Nanobody substitutions against a DUF5753 domain-containing protein

The target is a DUF5753 domain-containing protein from Pseudonocardiaceae, possibly a single domain of it. The site is mostly helical, with adjoining loops, and mixes hydrophobic and charged side chains.

Target sequence: MILGALGVTTADRDRILDLAEDAKDATWLETSIPGVHRQLLALIEFERTARLITEVSPLLIPGLLQTGDYARAIMTGAGHRGHEAESRVMVRLGRKEILVRRKPVELVALIGEQAIRQPLGGPDVMAEQLHHLSEMAQRPNITIQVIPATGSIWHPGLTGPFTLLEFPLAPPMVNLEHHRSSLFLFESDDVSVYKDVVGTVRSIAMSPEESAKLIIDSKDKMEKA

Starting nanobody (VHH) sequence: QVQLQESGGGLVQAGGSLRLSCAASGRTDSLNVMGWFRQAPGKEREFVAAVEWKVGVTYYADSVKGRFTISRDNAKNTVFLQMNSLKPEDTAVYYCAGLVYDYDDDPFTPELYWGKGTQVTVSS

In silico complex, binder last:
Amino acid sequence: MILGALGVTTADRDRILDLAEDAKDATWLETSIPGVHRQLLALIEFERTARLITEVSPLLIPGLLQTGDYARAIMTGAGHRGHEAESRVMVRLGRKEILVRRKPVELVALIGEQAIRQPLGGPDVMAEQLHHLSEMAQRPNITIQVIPATGSIWHPGLTGPFTLLEFPLAPPMVNLEHHRSSLFLFESDDVSVYKDVVGTVRSIAMSPEESAKLIIDSKDKMEKA
Amino acid sequence: QVQLQESGGGLVQAGGSLRLSCAASGRTDSLNVMGWFRQAPGKEREFVAAVEWKVGVTYYADSVKGRFTISRDNAKNTVFLQMNSLKPEDTAVYYCAGLVYDYDDDPFTPELYWGKGTQVTVSS
């Protein structure tokens, strides 16, 4: 209960990170749920304790905003199959609780236009996913902004998605996911680069209102396909 | 601990309907997601449908989308699966699943609970 009541301290963060790093090589630290590793559980704990989460997601819908069918399409395309894929979908579905509880986390989702337009999982799956985005965007704690495909600003030091996590009582951190690994950055110089990137991306992103219209237009096109 | 009890299985003709129920008991205040899986003879257990407990967002396997509807009654800690337009390939044991997140655990360890299953048989 200490993490929920007092927020994450630096010592708590370091302990969680140490457990996640040790679990990469130790099978006795694997969870009882197939395909769910301690690195994902560490991310879930950090997400739960964050005050503000900023997702920069150029090519995919952010995990916290994914429907189950969208998440399954990604996992199947990445080669995860059978009960492992199903278990991972269930766990990712449960992560969404932090957005709707009594004291919800604030979420800023910066989503690439390409991610909105690509019919991942087929038109029906994507239409459902876009509808879900529209519903979640109406929540006061959730801001969705689309990064336009044209006039894109190249931002240094980043070739893919990242998550910036800001906490009430601990310094911010960045999570990077790449194939079979998850990297947590917490050194102030490293994190500062990503905070600057967020500022730049937000300045070129469509307004929340413009973004909502584009999402609805794309959903409508998926329904007609 | 959470205990899951399914009911409502049986024999039905193709094109018919059936409604499954799953009642949860025990430490239900920590339920996060509830859903249904099924296992046909000689096949692996596969996902059918799930509902996130607080907001009620639902998800379906492609093979059942449009035919099956998952719903919940939070007051009774019960999840339902309404199965319409049933086909012989829907024949399976249907298992209720409950995902419990206990953030007080250190280390945090989510648990997935299963019911004993209920048989659904769809005759051609």
């Amino acid at each position: 209960m200490i993490l929920g009541a007092l927020g994450v301290t630096t010592a708590d963060r370091d302990r969680i990170l140490d457990l996640a790093e040790d679990a990469k090589d130790a099978t006795w630290l694997e969870t009882s749920i197939p395909g769910v590793h301690r690195q994902l559980l560490a991310l879930i704990e950090f997400e739960r304790t964050a005050r503000l989460i900023t997702e920069v997601s150029p090519l995919l819908i952010p995990g916290l905003l994914q429907t189950g069918d969208y998440a399954r399409a990604i996992m199947t395309g990445a080669g995860h199959r059978g009960h492992e894929a199903e278990s991972r979908v269930m766990v990712r579905l449960g992560r969404k609780e932090i957005l709707v509880r009594r004291k919800p986390v604030e979420l800023v989702a910066l989503i690439g236009e390409q991610a909105i337009r690509q019919p991942l999982g087929g038109p029906d799956v994507m239409a459902e996913q876009l509808h879900h985005l529209s519903e979640m965007a109406q929540r006061p704690n959730i801001t969705i902004q689309v990064i336009p495909a044209t006039g894109s600003i190249w931002h240094p030091g980043l070739t893919g998605p990242f998550t910036l996590l800001e906490f009430p009582l601990a310094p911010p951190m960045v999570n990077l996911e790449h194939h079979r690994s998850s990297l947590f950055l917490f050194e102030s110089d490293d994190v500062s680069v990503y905070k600057d990137v967020v500022g730049t991306v937000r300045s070129i992103a469509m307004s929340p209102e413009e973004s909502a219209k584009l999402i609805i237009d794309s959903k409508d096109k998926m329904e007609k396909a | 601990q959470v205990q899951l009890q399914e009911s409502g299985g049986g024999l039905v003709q193709a094109g018919g309907s059936l409604r499954l129920s799953c009642a949860a008991s025990g430490r239900t205040d920590s339920l996060n997601v509830m859903g249904w899986f099924r296992q046909a003879p000689g096949k692996e257990r596969e996902f059918v449908a799930a509902v996130e407990w607080k907001v009620g967002v639902t998800y379906y396997a492609d093979s059942v989308k449009g035919r099956f509807t998952i719903s919940r009654d939070n007051a009774k800690n019960t999840v339902f699966l309404q199965m319409n337009s049933l086909k012989p390939e829907d024949t399976a044991v249907y298992y209720c699943a409950g995902l419990v997140y206990d953030y007080d655990d250190d280390p945090f360890t989510p648990e997935l609970y299963w019911g004993k299953g209920t048989q659904v048989t769809v005759s051609s």

Numbering runs sequentially along each chain, without an antibody scheme. At the start, binder Val33, Phe37 and Leu99 gather around target Met90. Among the binder's variable loops, CDR2 lies along target Leu93, Glu97 and Val100, while CDR3 reaches target Ile33, Leu41 and Arg48.

All structures and changes in binding here are computed from predicted interfaces, and none is measured. Each round modifies the best design so far, called the reference, and is compared with it.

Round 1. Q: What happens when the binder takes Val33 to Phe, Ala50 to Trp, Tyr59 to Thr and Asp104 to Trp, across all three CDRs? A: The variant is predicted to bind worse and is dropped. In the reference, Val33 rests on target Met90 and Leu93, Ala50 grazes both, and Tyr59 meets target Gly68 and Leu93. Asp104 hardly reaches the target. Large rings at 33 and 50 may crowd this surface, but there is no reliable model of the complex to confirm it.

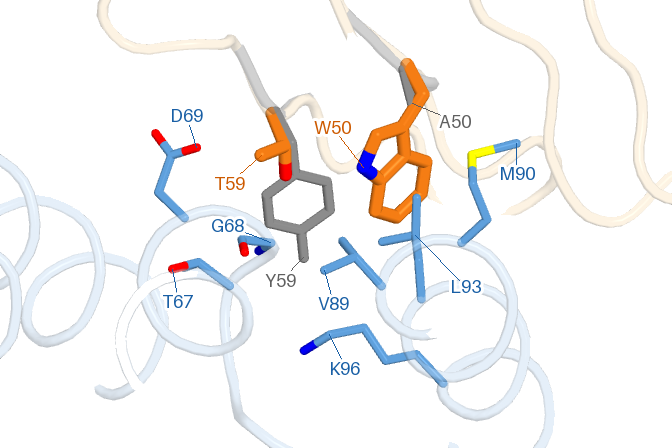
Tyr59 to Thr and Ala50 to Trp, overlaid on the reference pose near target Gly68, Met90 and Leu93, with old side chains gray, new ones orange and target residues blue. Here and below, any dashes link polar atoms that lie close in one sampled model; the text counts only contacts that most of the models share.

Round 2. Q: How does the binder fare with Glu52 to Trp and Lys54 to Arg in CDR2, plus Pro110 to Ile and Glu111 to Ser in CDR3? A: The set is expected to reduce affinity, so the reference stands. Beforehand, Glu52 touches target Leu93, Lys54 forms a salt bridge with target Glu97, and Pro110 and Glu111 lie by target Ile33. The variant cannot be placed with confidence, and no one substitution can be blamed.

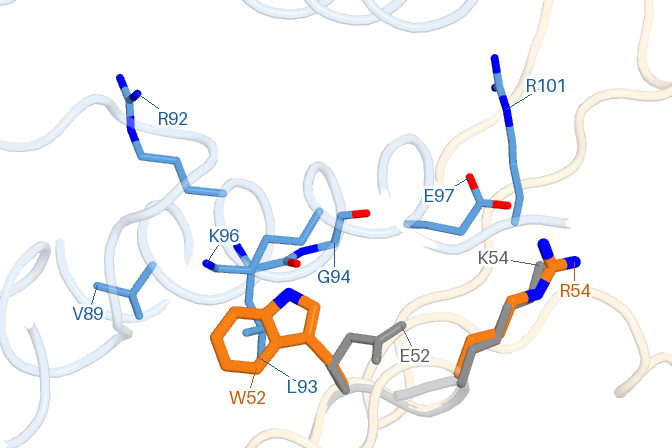
Glu52 to Trp and Lys54 to Arg, overlaid on the reference pose near target Leu93 and Glu97.

Round 3. Q: What does Tyr101 to Asp in CDR3 do? A: This design is predicted to bind far better and becomes the reference. Tyr101 hydrogen-bonds to the backbone of target Val91 and lies against Gly94, whereas Asp101 forms a salt bridge with target Arg48. Charge pairing probably helps, though the whole pose also shifts. Binder Tyr59, Phe108 and Leu112 gain contacts with target Lys96, Arg48 and Ser87, respectively, while the losses include binder Lys65's salt bridge to target Asp69.

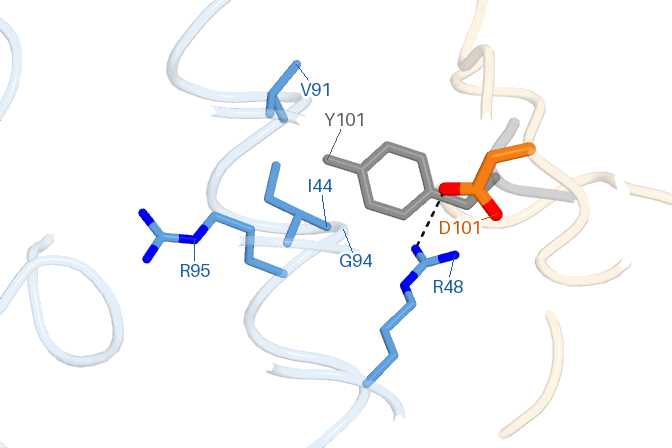
Tyr101 to Asp, with target Arg48, Val91 and Gly94.

Round 4. Q: What follows from Asn32 to His in CDR1? A: A large reduction in affinity is expected, and Asn32 stays. It only brushes target Arg48, Gly94 and Glu97, so its contacts do not explain the loss. A ring may fit poorly here, but the variant has no dependable pose.

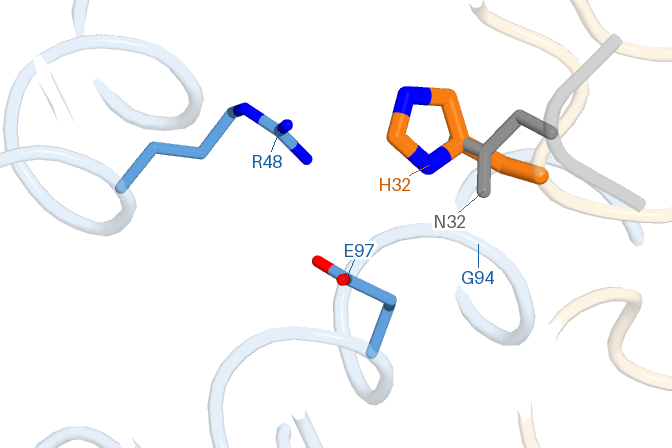
Asn32 to His, with target Arg48, Gly94 and Glu97.

Round 5. Q: How does Glu52 to Asn in CDR2 compare? A: Predicted binding is about the same, and the reference is kept. Glu52 lies against target Glu97, while the neutral amide of Asn52 hydrogen-bonds to the backbone of target Leu93. Binder Asp106 loses its salt bridge to target Arg15, which may offset the new bond.

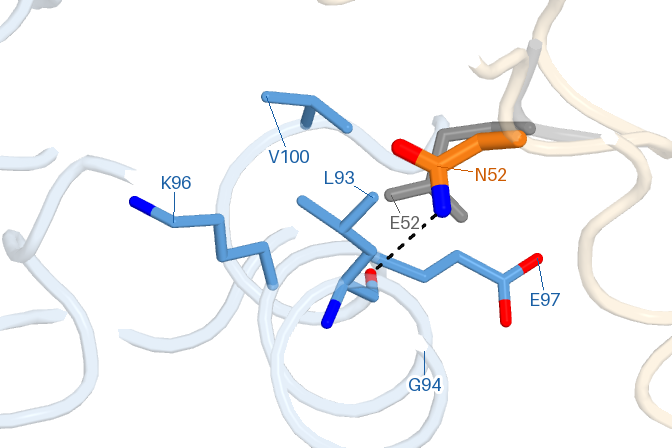
Glu52 to Asn, with target Leu93 and Glu97.

Round 6. Q: What comes of Glu52 to Val in CDR2, with Asp101 to Trp, Pro107 to Trp and Leu112 to Met in CDR3? A: The combination is predicted to bind worse and is set aside. Val52 still touches target Glu97, Trp101 meets target Ile44 and Gly94, and Trp107 reaches target Ile2, Ile16 and Glu45. However, Met112 misses target Ser87, and salt bridges to target Arg48 and Arg15 disappear. The added packing may not repay these losses.

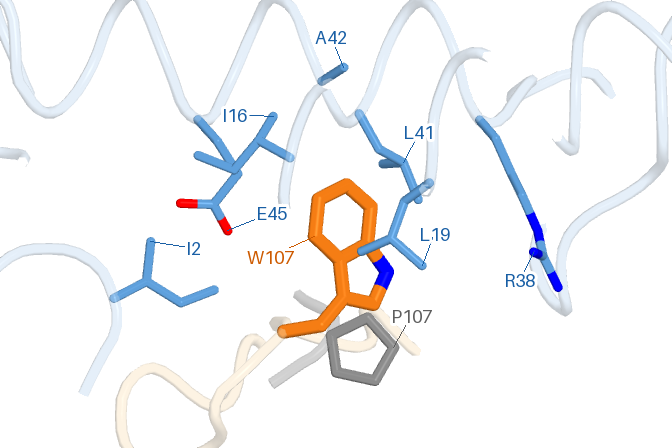
Pro107 to Trp, with target Ile2, Ile16 and Glu45.

Round 7. Q: What is the effect of Asn32 to Gly, Glu52 to Tyr, Leu99 to Met and Phe108 to Met, spanning the three CDRs? A: Together they are expected to reduce affinity greatly, and none is kept. In the reference, Leu99 covers target Met90 and Val91, and Phe108 lies among target Leu41, Ile44, Glu45 and Arg48. Flexible methionines might fill these spaces less well, but four changes and an uncertain pose leave the cause open.

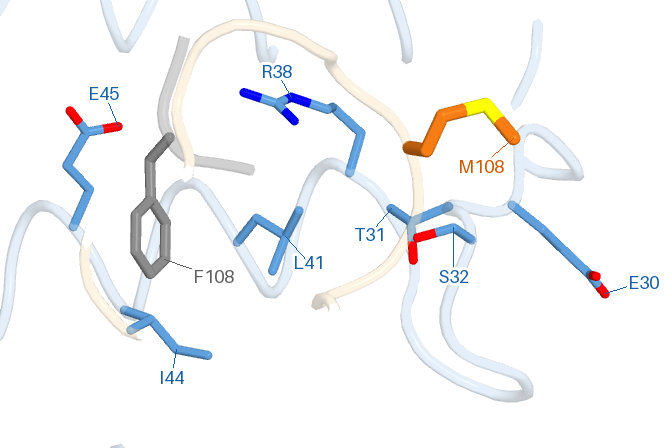
Phe108 to Met, overlaid on the reference pose near target Leu41, Ile44 and Glu45.

Round 8. Q: What about Val55 to Arg in CDR2, with Asp101 to Glu, Tyr103 to Val and Leu112 to Ile in CDR3? A: This variant is predicted to bind far worse, so the reference holds. The original Val55 contacts target Val100, Asp101 and Tyr103 engage target Arg48, and Leu112 sits against target Ile33, Ser87 and Met90. Disturbing several patches at once may be the trouble, though no trustworthy structure shows the new contacts.

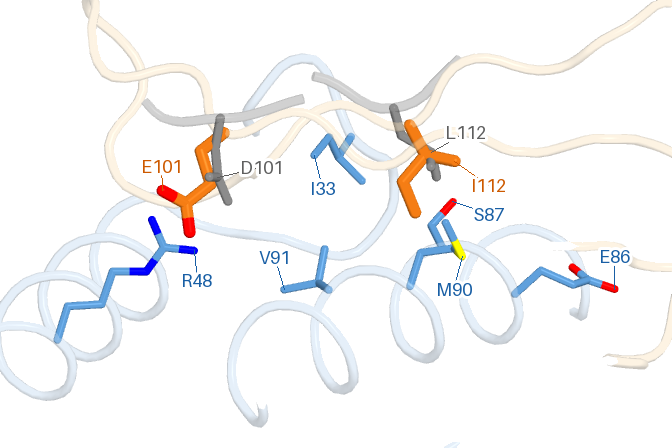
Leu112 to Ile and Asp101 to Glu, overlaid on the reference pose near target Ile33, Arg48 and Met90.

Round 9. Q: What does Phe108 to His in CDR3 do? A: It is expected to reduce affinity sharply and is not adopted. The phenyl ring lies against target Leu41, Ile44, Glu45 and Arg48, with its backbone bonded to target Arg38. A smaller, more polar ring plausibly suits this loop arrangement less well, although where the variant sits is unclear.

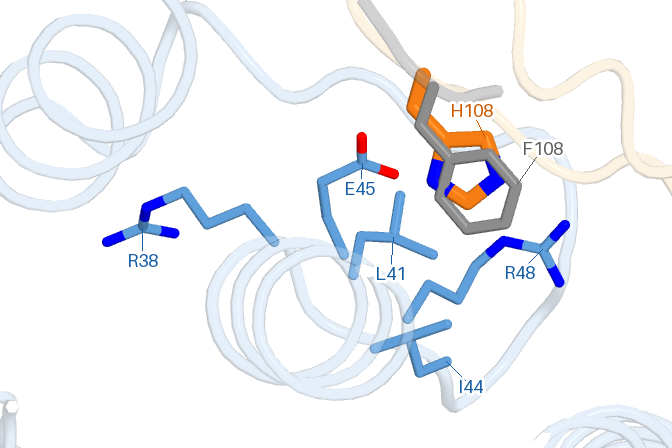
Phe108 to His, with target Arg38, Leu41, Ile44 and Glu45.

Round 10. Q: What happens when CDR3 takes Asp101 to Tyr, Pro107 to Lys, Phe108 to His and Pro110 to Leu? A: The result is predicted to bind better, and all four carry forward. Tyr101 trades the salt bridge with target Arg48 for contact with Ile44 and a hydrogen bond to Glu45. Lys107 pairs with target Glu30, where proline made only glancing contacts elsewhere. His108 hydrogen-bonds to target Arg15 and Glu45, and its backbone pairs with those of target Trp28 and Glu30. Leu110 keeps proline's contacts with target Ile33 and Leu41, adds Val91, and makes backbone bonds to target Glu30 and Thr31. Proline is rigid and lacks a backbone NH, so removing two may let CDR3 align with this target loop. Since histidine alone fares badly in round 9, its fit appears to depend on the accompanying changes.

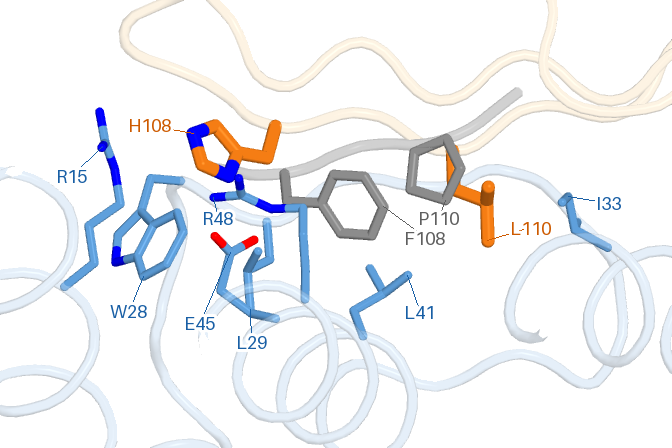
Phe108 to His and Pro110 to Leu, with target Arg15, Trp28, Ile33, Leu41 and Glu45.

Round 11. Q: How does Leu112 to Phe in CDR3 fare? A: Expected affinity is essentially unchanged, and leucine remains. Both side chains contact target Ile33, Ser87 and Met90, while nearby framework contacts rearrange. The patch seems to accept either hydrophobic shape.

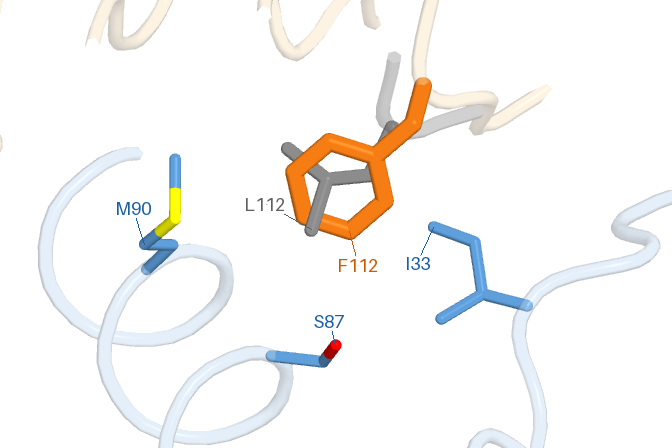
Leu112 to Phe, with target Ile33, Ser87 and Met90.

Round 12. Q: What comes of Glu52 to Leu in CDR2? A: The substitution is expected to enhance affinity and joins the reference. Glu52 sits close to the like charge of target Glu97, and leucine keeps the contact without the charge. Binder Asn32 also gains a hydrogen bond to target Glu97, and binder Lys65 a salt bridge to target Glu128, though binder Asp62 nears that acid too. Relief of repulsion with packing preserved is a likely reason. Asn and Val also remove the charge without a gain, but on an earlier reference, and Val with other substitutions.

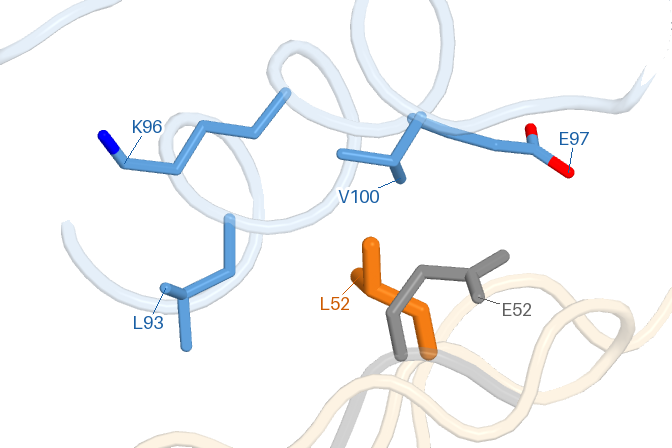
Glu52 to Leu, with target Leu93, Glu97 and Val100.

Round 13. Q: What is the effect of Gly35 to Phe in CDR1? A: The nanobody is predicted to bind far worse, so glycine stays. Gly35 just reaches target Met90, which other binder residues already surround. There is probably no room for a ring, though the variant yields no reliable pose to check.

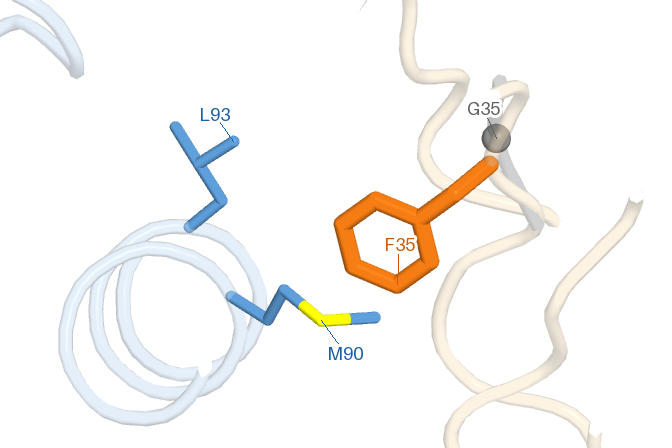
Gly35 to Phe, with target Met90 and Leu93.

Round 14. Q: What follows from Asp106 to Glu in CDR3? A: Predicted binding holds steady, and the reference is retained. Either acid only skims target Arg15 and Trp28, so the extra length appears to find no useful partner.

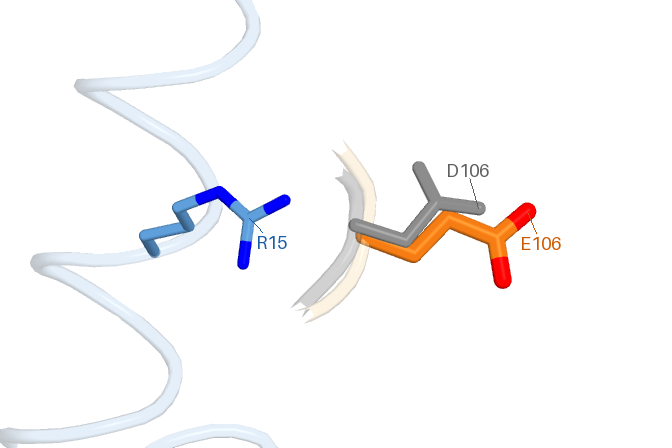
Asp106 to Glu, with target Arg15.

Round 15. Q: How does Tyr103 to Glu in CDR3 compare? A: No appreciable change in affinity is expected, and tyrosine is kept. Packing against target Arg48 gives way to a salt bridge with it, but the new carboxylate also lies near target Glu45. Attraction and repulsion may cancel.

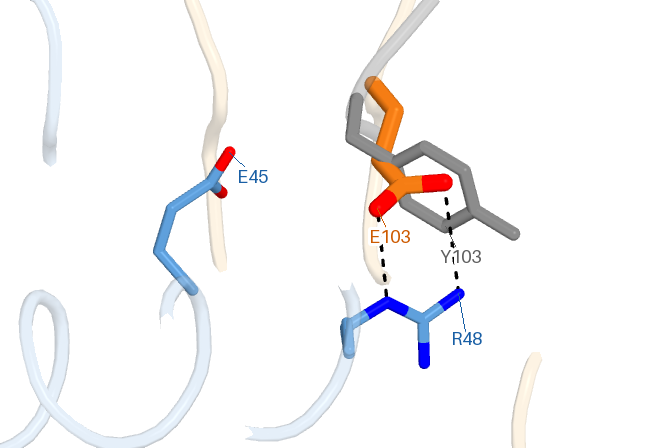
Tyr103 to Glu, with target Glu45 and Arg48.

Round 16. Q: What does Val55 to Gln in CDR2 do? A: The variant is predicted to bind about equally well and is not carried forward. Glutamine preserves the contact with target Val100 and hydrogen-bonds to target Glu97, but binder Asn32 loses its own bond to that residue. One donor seems simply to replace another.

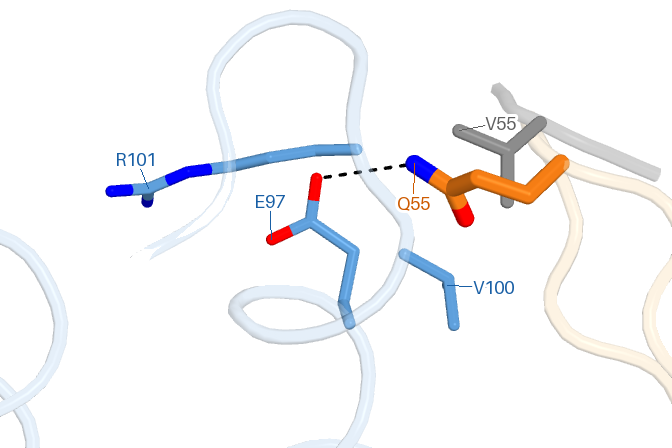
Val55 to Gln, with target Glu97 and Val100.

Round 17. Q: What happens with Tyr59 to Gln in CDR2? A: Expected affinity stays level, leaving the reference in place. Tyrosine lies on target Leu93 and Lys96, whereas glutamine touches target Thr67 and bonds to the backbone of Gly68. Binder Phe47 and Leu52 lose contacts with target Val89 and Glu97, so the new bond may only balance lost packing.

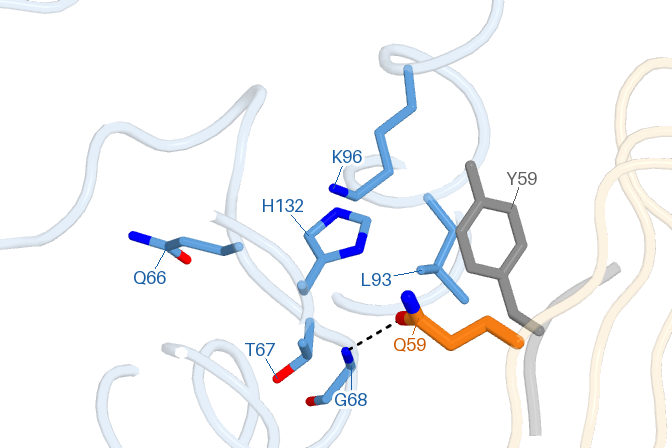
Tyr59 to Gln, with target Thr67, Gly68, Leu93 and Lys96.

The best design overall comes from round 12. It is predicted to bind far better than the start, with a confidently modelled interface. It carries Glu52 to Leu, Pro107 to Lys, Phe108 to His and Pro110 to Leu, with position 101 back at its original tyrosine.

Final sequence: QVQLQESGGGLVQAGGSLRLSCAASGRTDSLNVMGWFRQAPGKEREFVAAVLWKVGVTYYADSVKGRFTISRDNAKNTVFLQMNSLKPEDTAVYYCAGLVYDYDDDKHTLELYWGKGTQVTVSS

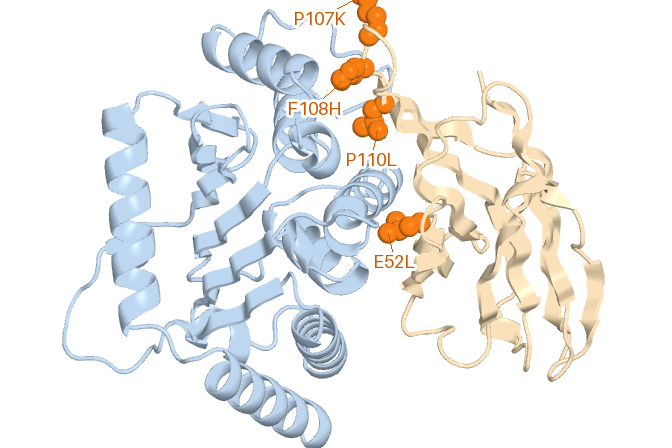
The final complex, with the target pale blue, the binder pale orange and side chains that differ from the start as orange spheres.

The predictions favor a hydrophobic cover over target Val89, Met90, Val91 and Leu93, supplied by binder Val33, Phe37, Phe47, Leu99 and either Leu or Phe at 112. They also favor a CDR3 that pairs its backbone with the target loop from Trp28 to Thr31. That arrangement comes as a set: a hydrogen-bonding aromatic at binder position 101, a positive side chain at 107 facing target Glu30, histidine at 108 between target Arg15 and Glu45, and leucine at 110. Beside target Glu97, the preferred binder residues are a nonpolar leucine at 52 and a small amide at 32.

Binder positions 55 and 59 tolerate Gln, and 103 and 106 tolerate Glu, without predicted gain, so a new polar contact must be weighed against what it displaces. The predictions argue against rings at binder positions 32 and 35, an acid close to target Glu97, and histidine at 108 without the accompanying CDR3 substitutions.